The binder, a nanobody, covered a largely helical surface on a DUF503 domain-containing protein from Syntrophomonadaceae. Hydrophobic side chains lay in the middle of this surface, with basic residues on one side and acidic residues along the other. All structures and binding effects described here were model predictions, and experiments might show something different.

Target sequence: MEVIIMYILYGSANIYLPYSSSLKDKRKIIQSIIARIRKRFNISIAEVEFNDLRQRGKLGFAAVAASYGEAELFLTSIKEVLDLHLDDIEITDFDYKILS

Starting nanobody: QVQLQESGGGLVQAGGSLRLSCAASGNTSNIWYMGWYRQAPGKEREFVAGIVSSRYTAYADSVKGRFTISRDNAKNTVYLQMNSLKPEDTAVYYCAVLKEDDGYGPTNPKYWGQGTQVTVSS

Predicted starting complex, target first:
Amino acid sequence: MEVIIMYILYGSANIYLPYSSSLKDKRKIIQSIIARIRKRFNISIAEVEFNDLRQRGKLGFAAVAASYGEAELFLTSIKEVLDLHLDDIEITDFDYKILS
Amino acid sequence: QVQLQESGGGLVQAGGSLRLSCAASGNTSNIWYMGWYRQAPGKEREFVAGIVSSRYTAYADSVKGRFTISRDNAKNTVYLQMNSLKPEDTAVYYCAVLKEDDGYGPTNPKYWGQGTQVTVSS
Repeated sequence: MEVIIMYILYGSANIYLPYSSSLKDKRKIIQSIIARIRKRFNISIAEVEFNDLRQRGKLGFAAVAASYGEAELFLTSIKEVLDLHLDDIEITDFDYKILS
Repeated sequence: QVQLQESGGGLVQAGGSLRLSCAASGNTSNIWYMGWYRQAPGKEREFVAGIVSSRYTAYADSVKGRFTISRDNAKNTVYLQMNSLKPEDTAVYYCAVLKEDDGYGPTNPKYWGQGTQVTVSS
């Protein structure tokens, strides 16, 4: 039996982009969000749904942490980056699970 | 290069309060995370609380409801208000920060302070 203390965070954020007028506009905003999150920590994140809609996107994410509190820091960092884009987006749903 | 200086530690009776401060100086551009960690004798360093920007916080389960982290972004200073202290909170408390593009995360921060002792007597 291997003794491993780790936590797995995964989840998604649904995003509405009311001022996006094209798929190019949306993709620019989505890629800016993803790039900013990746500058902060090593996380799996991508647009996973609504790829063909100009005003909607869904970001899926996953990360590994050593404690529950540290897993929550991934969530808070994602929320903060989304908040930096509130002039361009609305967060319509945010779901996650932390497994151990 | 970032330098961190903790202050505010000391001896307090159980049920009491302390407020820790940590000021970051040097190259402080793009600091996105500041956090508090602690290490009790014979134990590994553990996460206590963290703050992203001045708003988003996370806490270890053992301190939720008792400790509050806050941050003054203009001063690059993070605070830890510790209320209802217990003997189990006795440890050296360390401040840590993360900058963008360093490749580190809250699990293993890059920049650390020297620590401040907190001792809670029963």

Numbering is sequential along each chain, with no antibody scheme applied. At the start, the binder's CDR1 lay against target R40, F41 and L73, its CDR2 followed the target from E72 to D83, and its CDR3 reached the basic patch of target R36, K39 and R40. Every variant was made by editing the baseline, the best binder up to that point, and was compared with it.

## Variant 1: N30->G, D102->E

N30->G with D102->E was predicted to make no difference to binding. Neither original residue had a steady contact with the target. Binder G30 still had none, and the longer E102 only grazed target K39, so there was apparently little to gain or lose. The starting design remained the baseline.

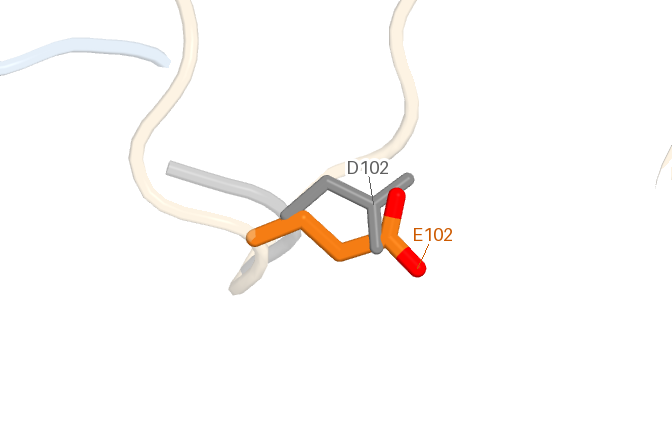
D102->E, with the old side chain gray and the new one orange; target residues, blue in close-ups, were too distant to draw here. Here and below, any dashes link polar atoms that lie close in one sampled model; only those that persist from model to model count as bonds in the text.

## Variant 2: S53->L, P106->A

Here S53->L and P106->A were examined, and predicted binding was diminished. Binder S53 had rested against target E80, and binder P106 against target L73. The variant could not be placed reliably. Leucine may have suited an acidic neighbor poorly, or alanine may have sacrificed proline's packing and rigidity. Neither edit was kept.

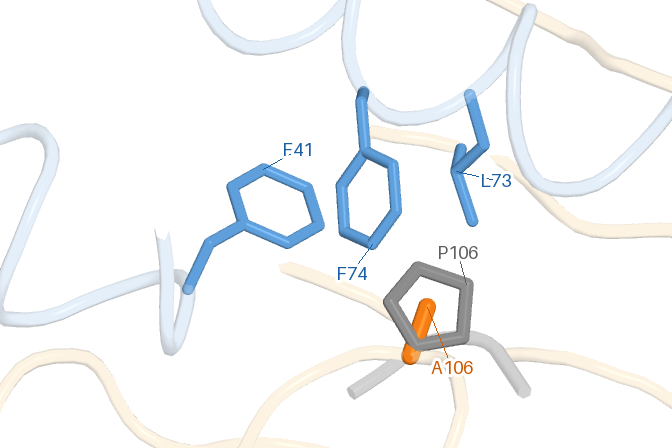
P106->A beside target F41, L73 and F74.

## Variant 3: W32->Y, E100->D

With W32->Y and E100->D, binding was expected to be comparable. Tyrosine kept tryptophan's contact with target R40 but lost F41. The shorter aspartate gave up glutamate's packing while retaining salt bridges to target R36 and R40, and binder D101 lost its hold on target K39. The preserved charge pairs may have cushioned these losses. The baseline stood.

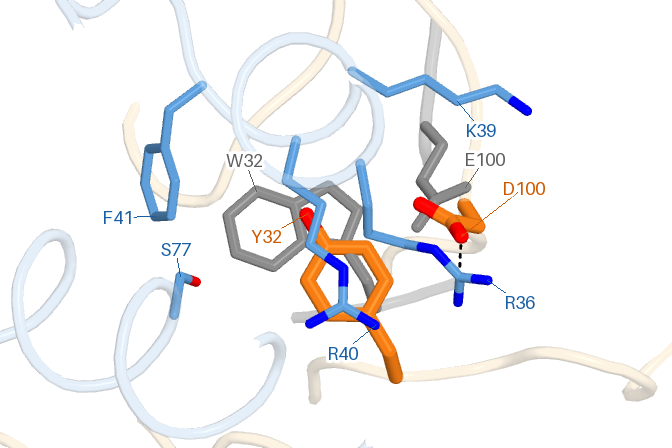
W32->Y and E100->D with target R36, K39, R40 and F41.

## Variant 4: Y56->T

One change was made to the binder, Y56->T, and the predicted outcome was a decline in binding. The tyrosine had stretched across target T76, K79, E80 and D83, hydrogen bonding to D83. No dependable pose emerged with threonine. In this setting, its short, branched side chain may have removed those contacts without offering a replacement. Tyrosine stayed.

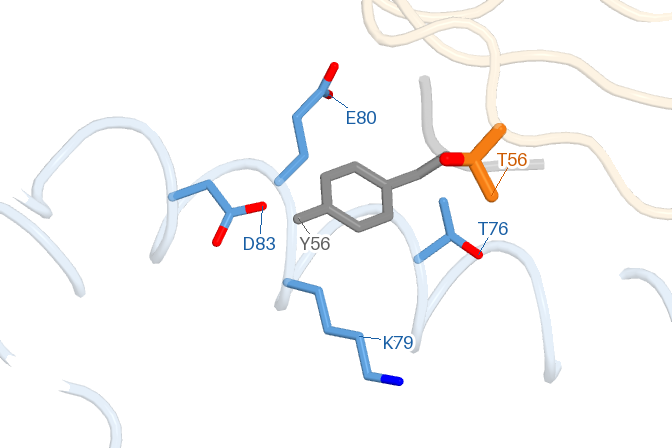
Y56->T facing target T76, K79, E80 and D83.

## Variant 5: S53->R, E100->Q

The variant with S53->R and E100->Q was predicted to bind more loosely than the baseline. Binder E100 had formed salt bridges with target R36 and R40, which neutral glutamine cannot reproduce. Arginine might have paired with target E80, but needed much more room than the serine it replaced. The pose was too uncertain to assign a cause, and both edits were dropped.

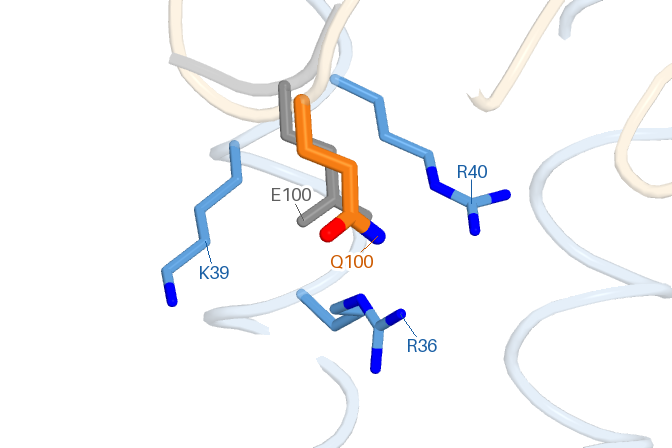
E100->Q near target R36, K39 and R40, with the variant laid onto the baseline's pose.

## Variant 6: G50->R, Y56->N

Against the baseline, G50->R with Y56->N was predicted to be far worse. Binder G50 had just brushed target L73, so arginine plausibly forced bulk and charge against a hydrophobic spot. Asparagine also removed the ring that had spanned target T76 to D83. No reliable binding arrangement was found, and the pair was discarded.

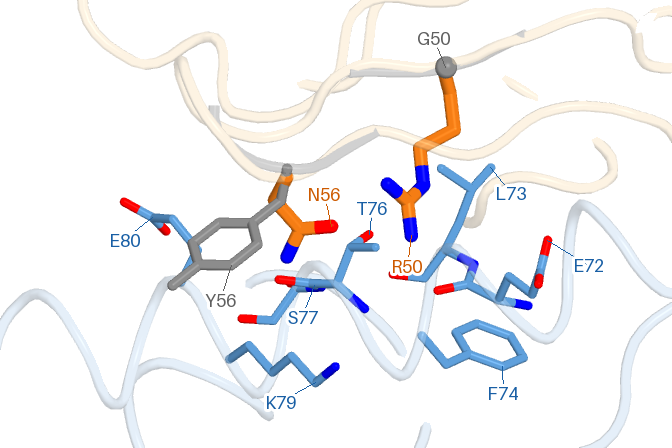
G50->R and Y56->N, laid onto the baseline's pose, near target L73, T76, S77 and E80.

## Variant 7: W32->T, Y56->S

W32->T with Y56->S was predicted to improve binding. Both new residues made only light contact, binder T32 with target R40 and binder S56 with target L73, T76, S77 and E80. Elsewhere, binder Y33, V52 and L98 all gained packing against target F41, although packing on target E80 and a salt bridge to target R36 were lost.

Smaller side chains may have let the binder settle around the phenylalanine, which illustrates why an edit's neighbors deserve inspection too. This variant became the baseline.

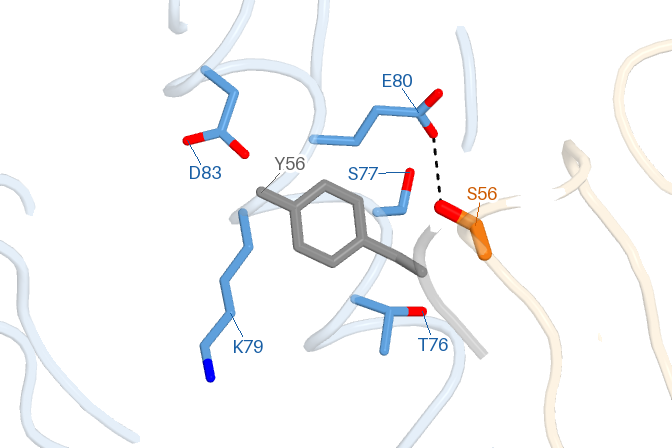
Y56->S alongside target T76, S77, K79, E80 and D83.

## Variant 8: S56->Y

Here the reversal S56->Y was examined, and predicted binding was essentially unaffected. Tyrosine packed against target T76 and E80, and binder V52 reached target L73, but binder K64 lost its salt bridge to target E72. Since this variant differed from the start only by W32->T, that edit probably supplied most of the preceding gain. The baseline kept serine.

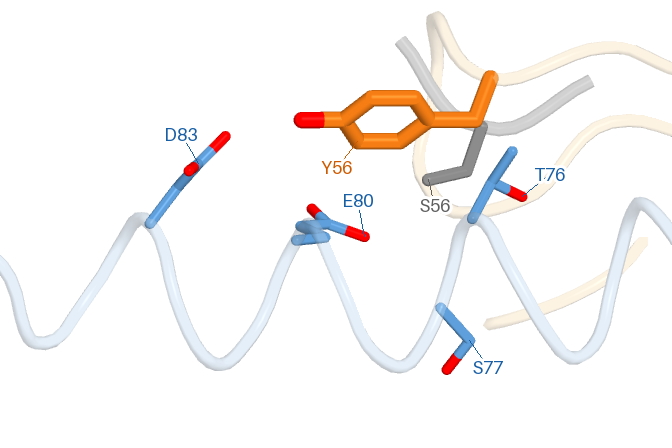
S56->Y with target T76, S77, E80 and D83.

## Variant 9: S56->Y, L98->T

With S56->Y and L98->T together, binding was expected to be poorer. Tyrosine again met target T76 and E80, adding a hydrogen bond to D83. Binder L98 had packed against target F41, whereas threonine merely skimmed target R40, and binder Y104 lost a backbone hydrogen bond to target N42. Because S56->Y alone had been neutral, the comparison pointed to the loss of leucine's hydrophobic contact. Neither edit was retained.

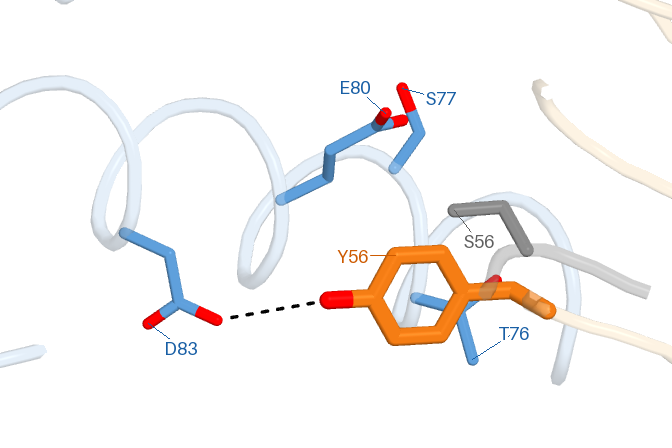
The S56->Y edit of this pair, near target T76, S77, E80 and D83.

## Variant 10: G105->T, T107->L

Two changes were made in CDR3, G105->T and T107->L, and the predicted outcome was a steep decline. Binder T107 had hydrogen bonded to target E70 and the backbone of target V64, which a leucine side chain cannot do. Binder G105 had sat close to target F41 and N42, perhaps with no room for anything larger. The variant had no trustworthy pose and was set aside.

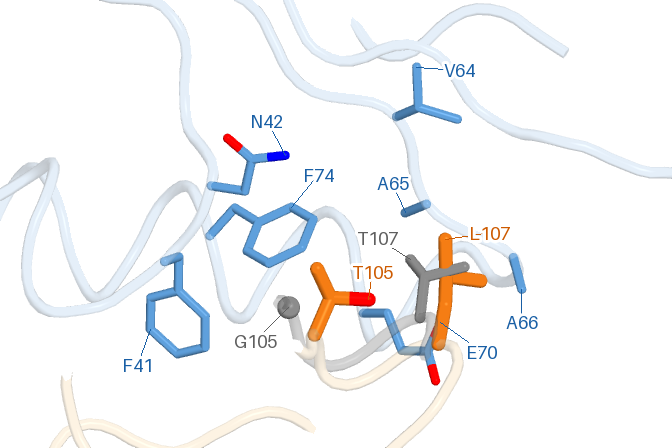
G105->T and T107->L among target F41, N42, V64, A66 and E70.

## Variant 11: S56->A, G105->L

The variant with S56->A and G105->L was predicted to bind much more loosely than the baseline. Its placement was uncertain. Alanine removed only a lightly engaged hydroxyl, while leucine added considerable bulk beside target F41 and N42. Suspicion again fell on replacing binder G105, although that change was never isolated. The baseline was unchanged.

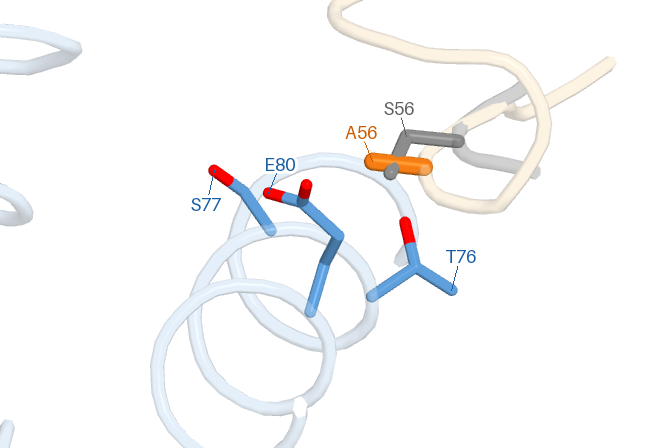
S56->A next to target T76, S77 and E80.

## Variant 12: T57->K

Relative to the baseline, T57->K was predicted to bind better. Both threonine and lysine made only glancing contact with target L73 and T76. Neighboring binder S56 gained packing against target T76, while binder T107 lost packing against target A65 and A66. These contacts did not clearly explain the gain. The edit was carried into the new baseline.

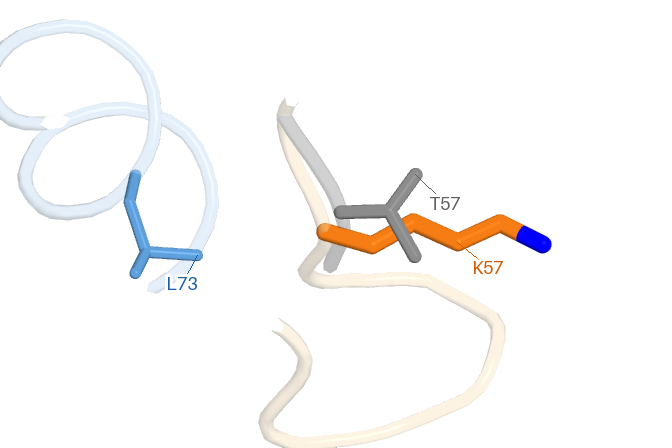
T57->K near target L73.

## Variant 13: D101->S, Y104->G

D101->S with Y104->G was predicted to improve binding. Before and after, binder position 101 formed a backbone-to-backbone hydrogen bond with target K39, and position 104 formed one with target N42. Such bonds require no particular side chain. Smaller residues may have let the loop adopt its bound shape more easily, but the unchanged contacts left the cause open. Both edits entered the baseline.

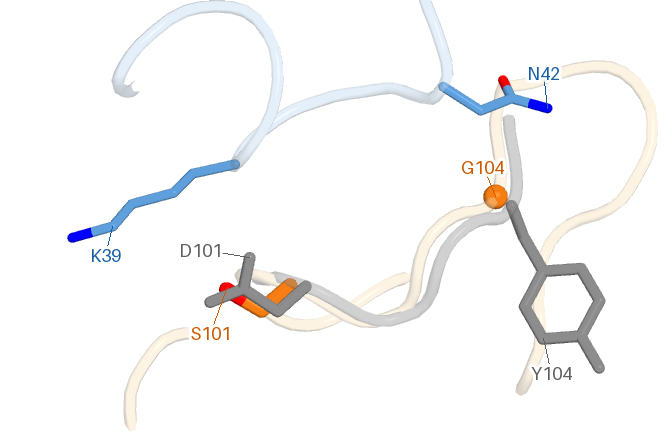
D101->S and Y104->G with target K39 and N42.

## Variant 14: G50->F, S53->R

Here G50->F and S53->R were examined, and predicted binding was greatly diminished. No convincing pose remained. Phenylalanine suits the chemistry of nearby target L73, but may not have fitted in a glycine's space. Arginine replaced a serine that had hydrogen bonded to target E80. Crowding at either site was plausible, and neither edit was kept.

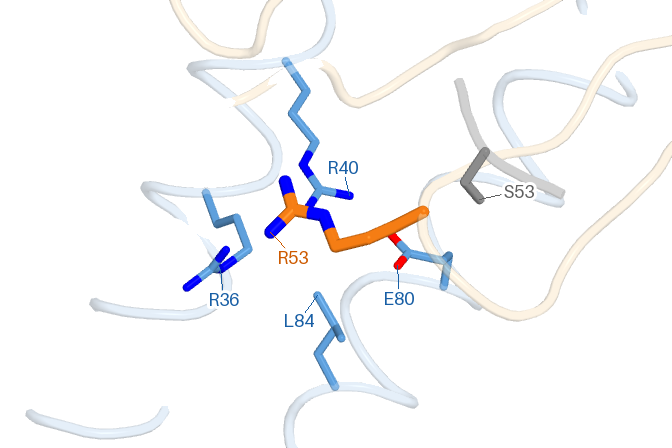
S53->R among target R36, R40, E80 and L84.

## Variant 15: S56->Y, G104->Y

With S56->Y and G104->Y, binding was expected to be far poorer. Binder S56 had by now formed hydrogen bonds to target T76 and the backbone of S77. Tyrosine traded these for packing on target E80 and a bond to D83. Binder Y104 kept the backbone bond to target N42, but binder T107 lost its bonds to target A66 and E70, gaining one to V64.

The two rings may have disturbed this polar network, so the earlier neutrality of S56->Y need not have held here. The baseline stood.

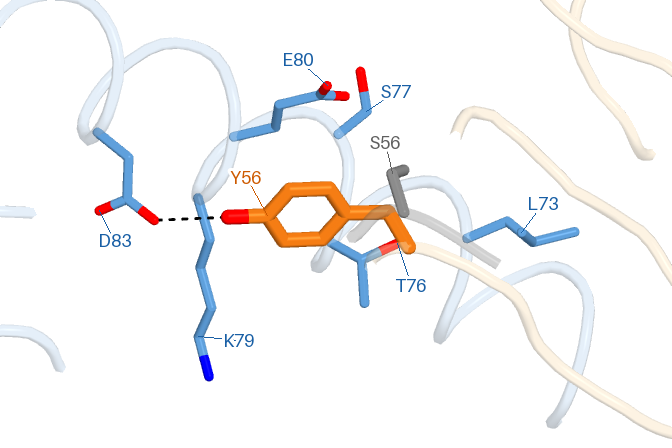
S56->Y against target T76, S77, E80 and D83.

## Variant 16: S101->Y, G104->D

The binder received S101->Y and G104->D, and the predicted outcome was no appreciable change. Binder Y101 kept the backbone bond to target K39 and added packing there. Binder D104 made only faint contact, but binder G103 took over the backbone bond to target N42. The loop seemed able to rearrange while holding the same target residues. The edits were not adopted.

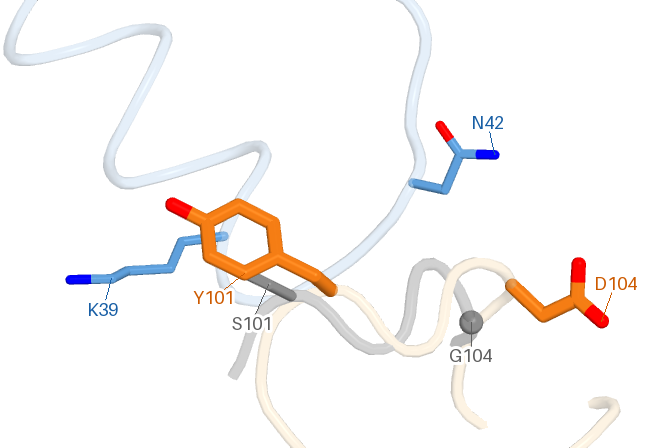
S101->Y and G104->D beside target K39 and N42.

## Variant 17: E100->D, T107->R

The variant with E100->D and T107->R was predicted to bind far more weakly than the baseline. It could not be positioned with confidence. Binder E100 had leaned on target K39, and binder T107 had hydrogen bonded to target E70 and the backbone of A66. Aspartate had been tolerated in an earlier pair, making the long arginine at a compact polar site the likelier cause. Both edits were dropped.

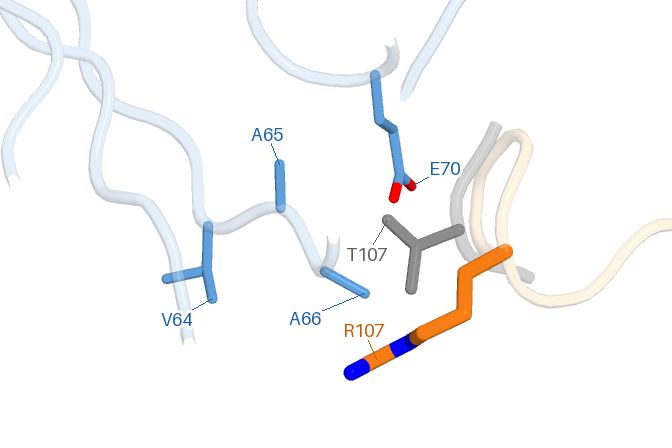
T107->R with target V64, A65, A66 and E70.

## Variant 18: T32->R

Compared with the baseline, T32->R was predicted to be far worse. Where threonine had hardly touched target R40, arginine packed against it and hydrogen bonded to the backbone of target K39. However, binder S101 lost its own backbone bond to K39. Displacing that bond and bringing positive charge to a basic patch may have outweighed the new contacts. Threonine stayed.

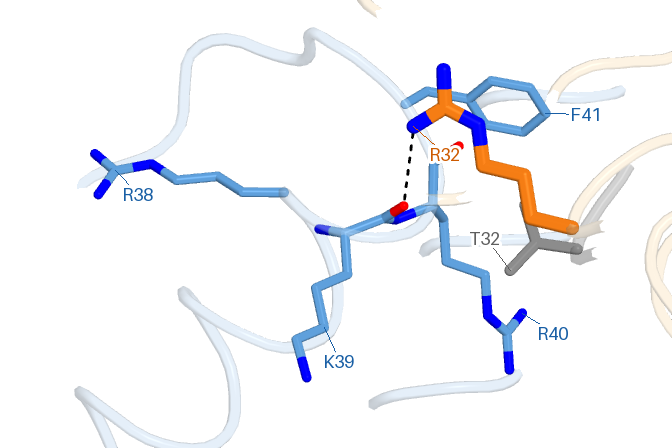
T32->R near target R38, K39, R40 and F41.

## Variant 19: A58->I, P106->T

A58->I with P106->T was predicted to impair binding severely. Binder A58 had nestled against target G69, E72 and L73, and binder P106 against target F41, E70, L73 and F74. Isoleucine may have overfilled the first site, and threonine may have matched the second, largely hydrophobic one poorly. No reliable pose was available to tell these possibilities apart, and the pair was rejected.

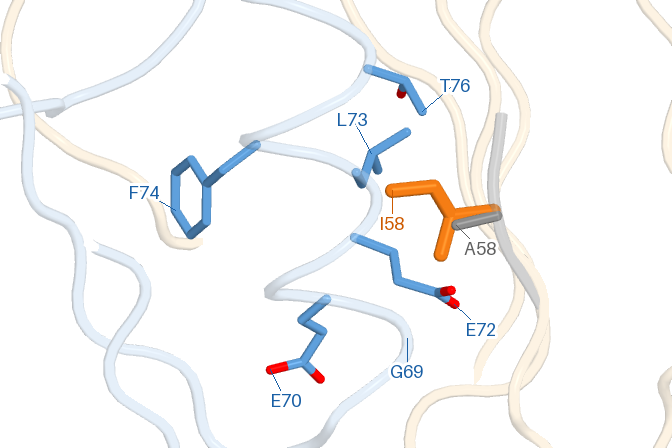
A58->I, laid onto the baseline's pose, near target G69, E72 and L73.

## The resulting design

The best design was variant 13, carrying W32->T, Y56->S, T57->K, D101->S and Y104->G. It was predicted to bind far better than the starting nanobody, with moderate confidence in the modelled interface.

Final sequence: QVQLQESGGGLVQAGGSLRLSCAASGNTSNITYMGWYRQAPGKEREFVAGIVSSRSKAYADSVKGRFTISRDNAKNTVYLQMNSLKPEDTAVYYCAVLKESDGGGPTNPKYWGQGTQVTVSS

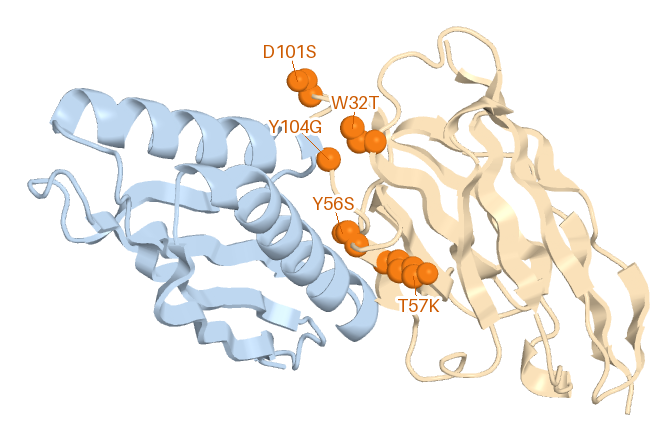
The whole final complex, with the target pale blue, the binder pale orange and side chains that differ from the start as orange spheres.

The predictions favored a binder that closed around target F41 and L73 with hydrophobic side chains, supplied by binder Y33, V52, A58, L98 and P106. Of these, leucine at 98 had the most direct support. A small, neutral threonine at binder position 32 appeared to make room for this fit.

Around that center, the favored design used compact polar residues: binder S53 bonded to target E80, binder S56 to target T76 and S77, and binder T107 to target A66 and E70. CDR3 held target K39 and N42 through backbone bonds, with serine at 101 and glycine at 104, though another pair did about as well. In the framework, binder F47 covered target G69 and E70, and binder K64 paired with target E72. Lysine at binder position 57 was favored without an evident contact to explain it.

The predictions argued against arginine at binder position 32, beside the target's basic patch, and against shortening binder L98 to threonine. Less certainly, because the edits came in pairs, they disfavored enlarging binder G50, S53, A58, G105 or T107, replacing P106, or restoring both tyrosines at 56 and 104. Overall, they favored preserving the hydrophobic center and backbone hydrogen bonds, with small side chains wherever the two surfaces came close.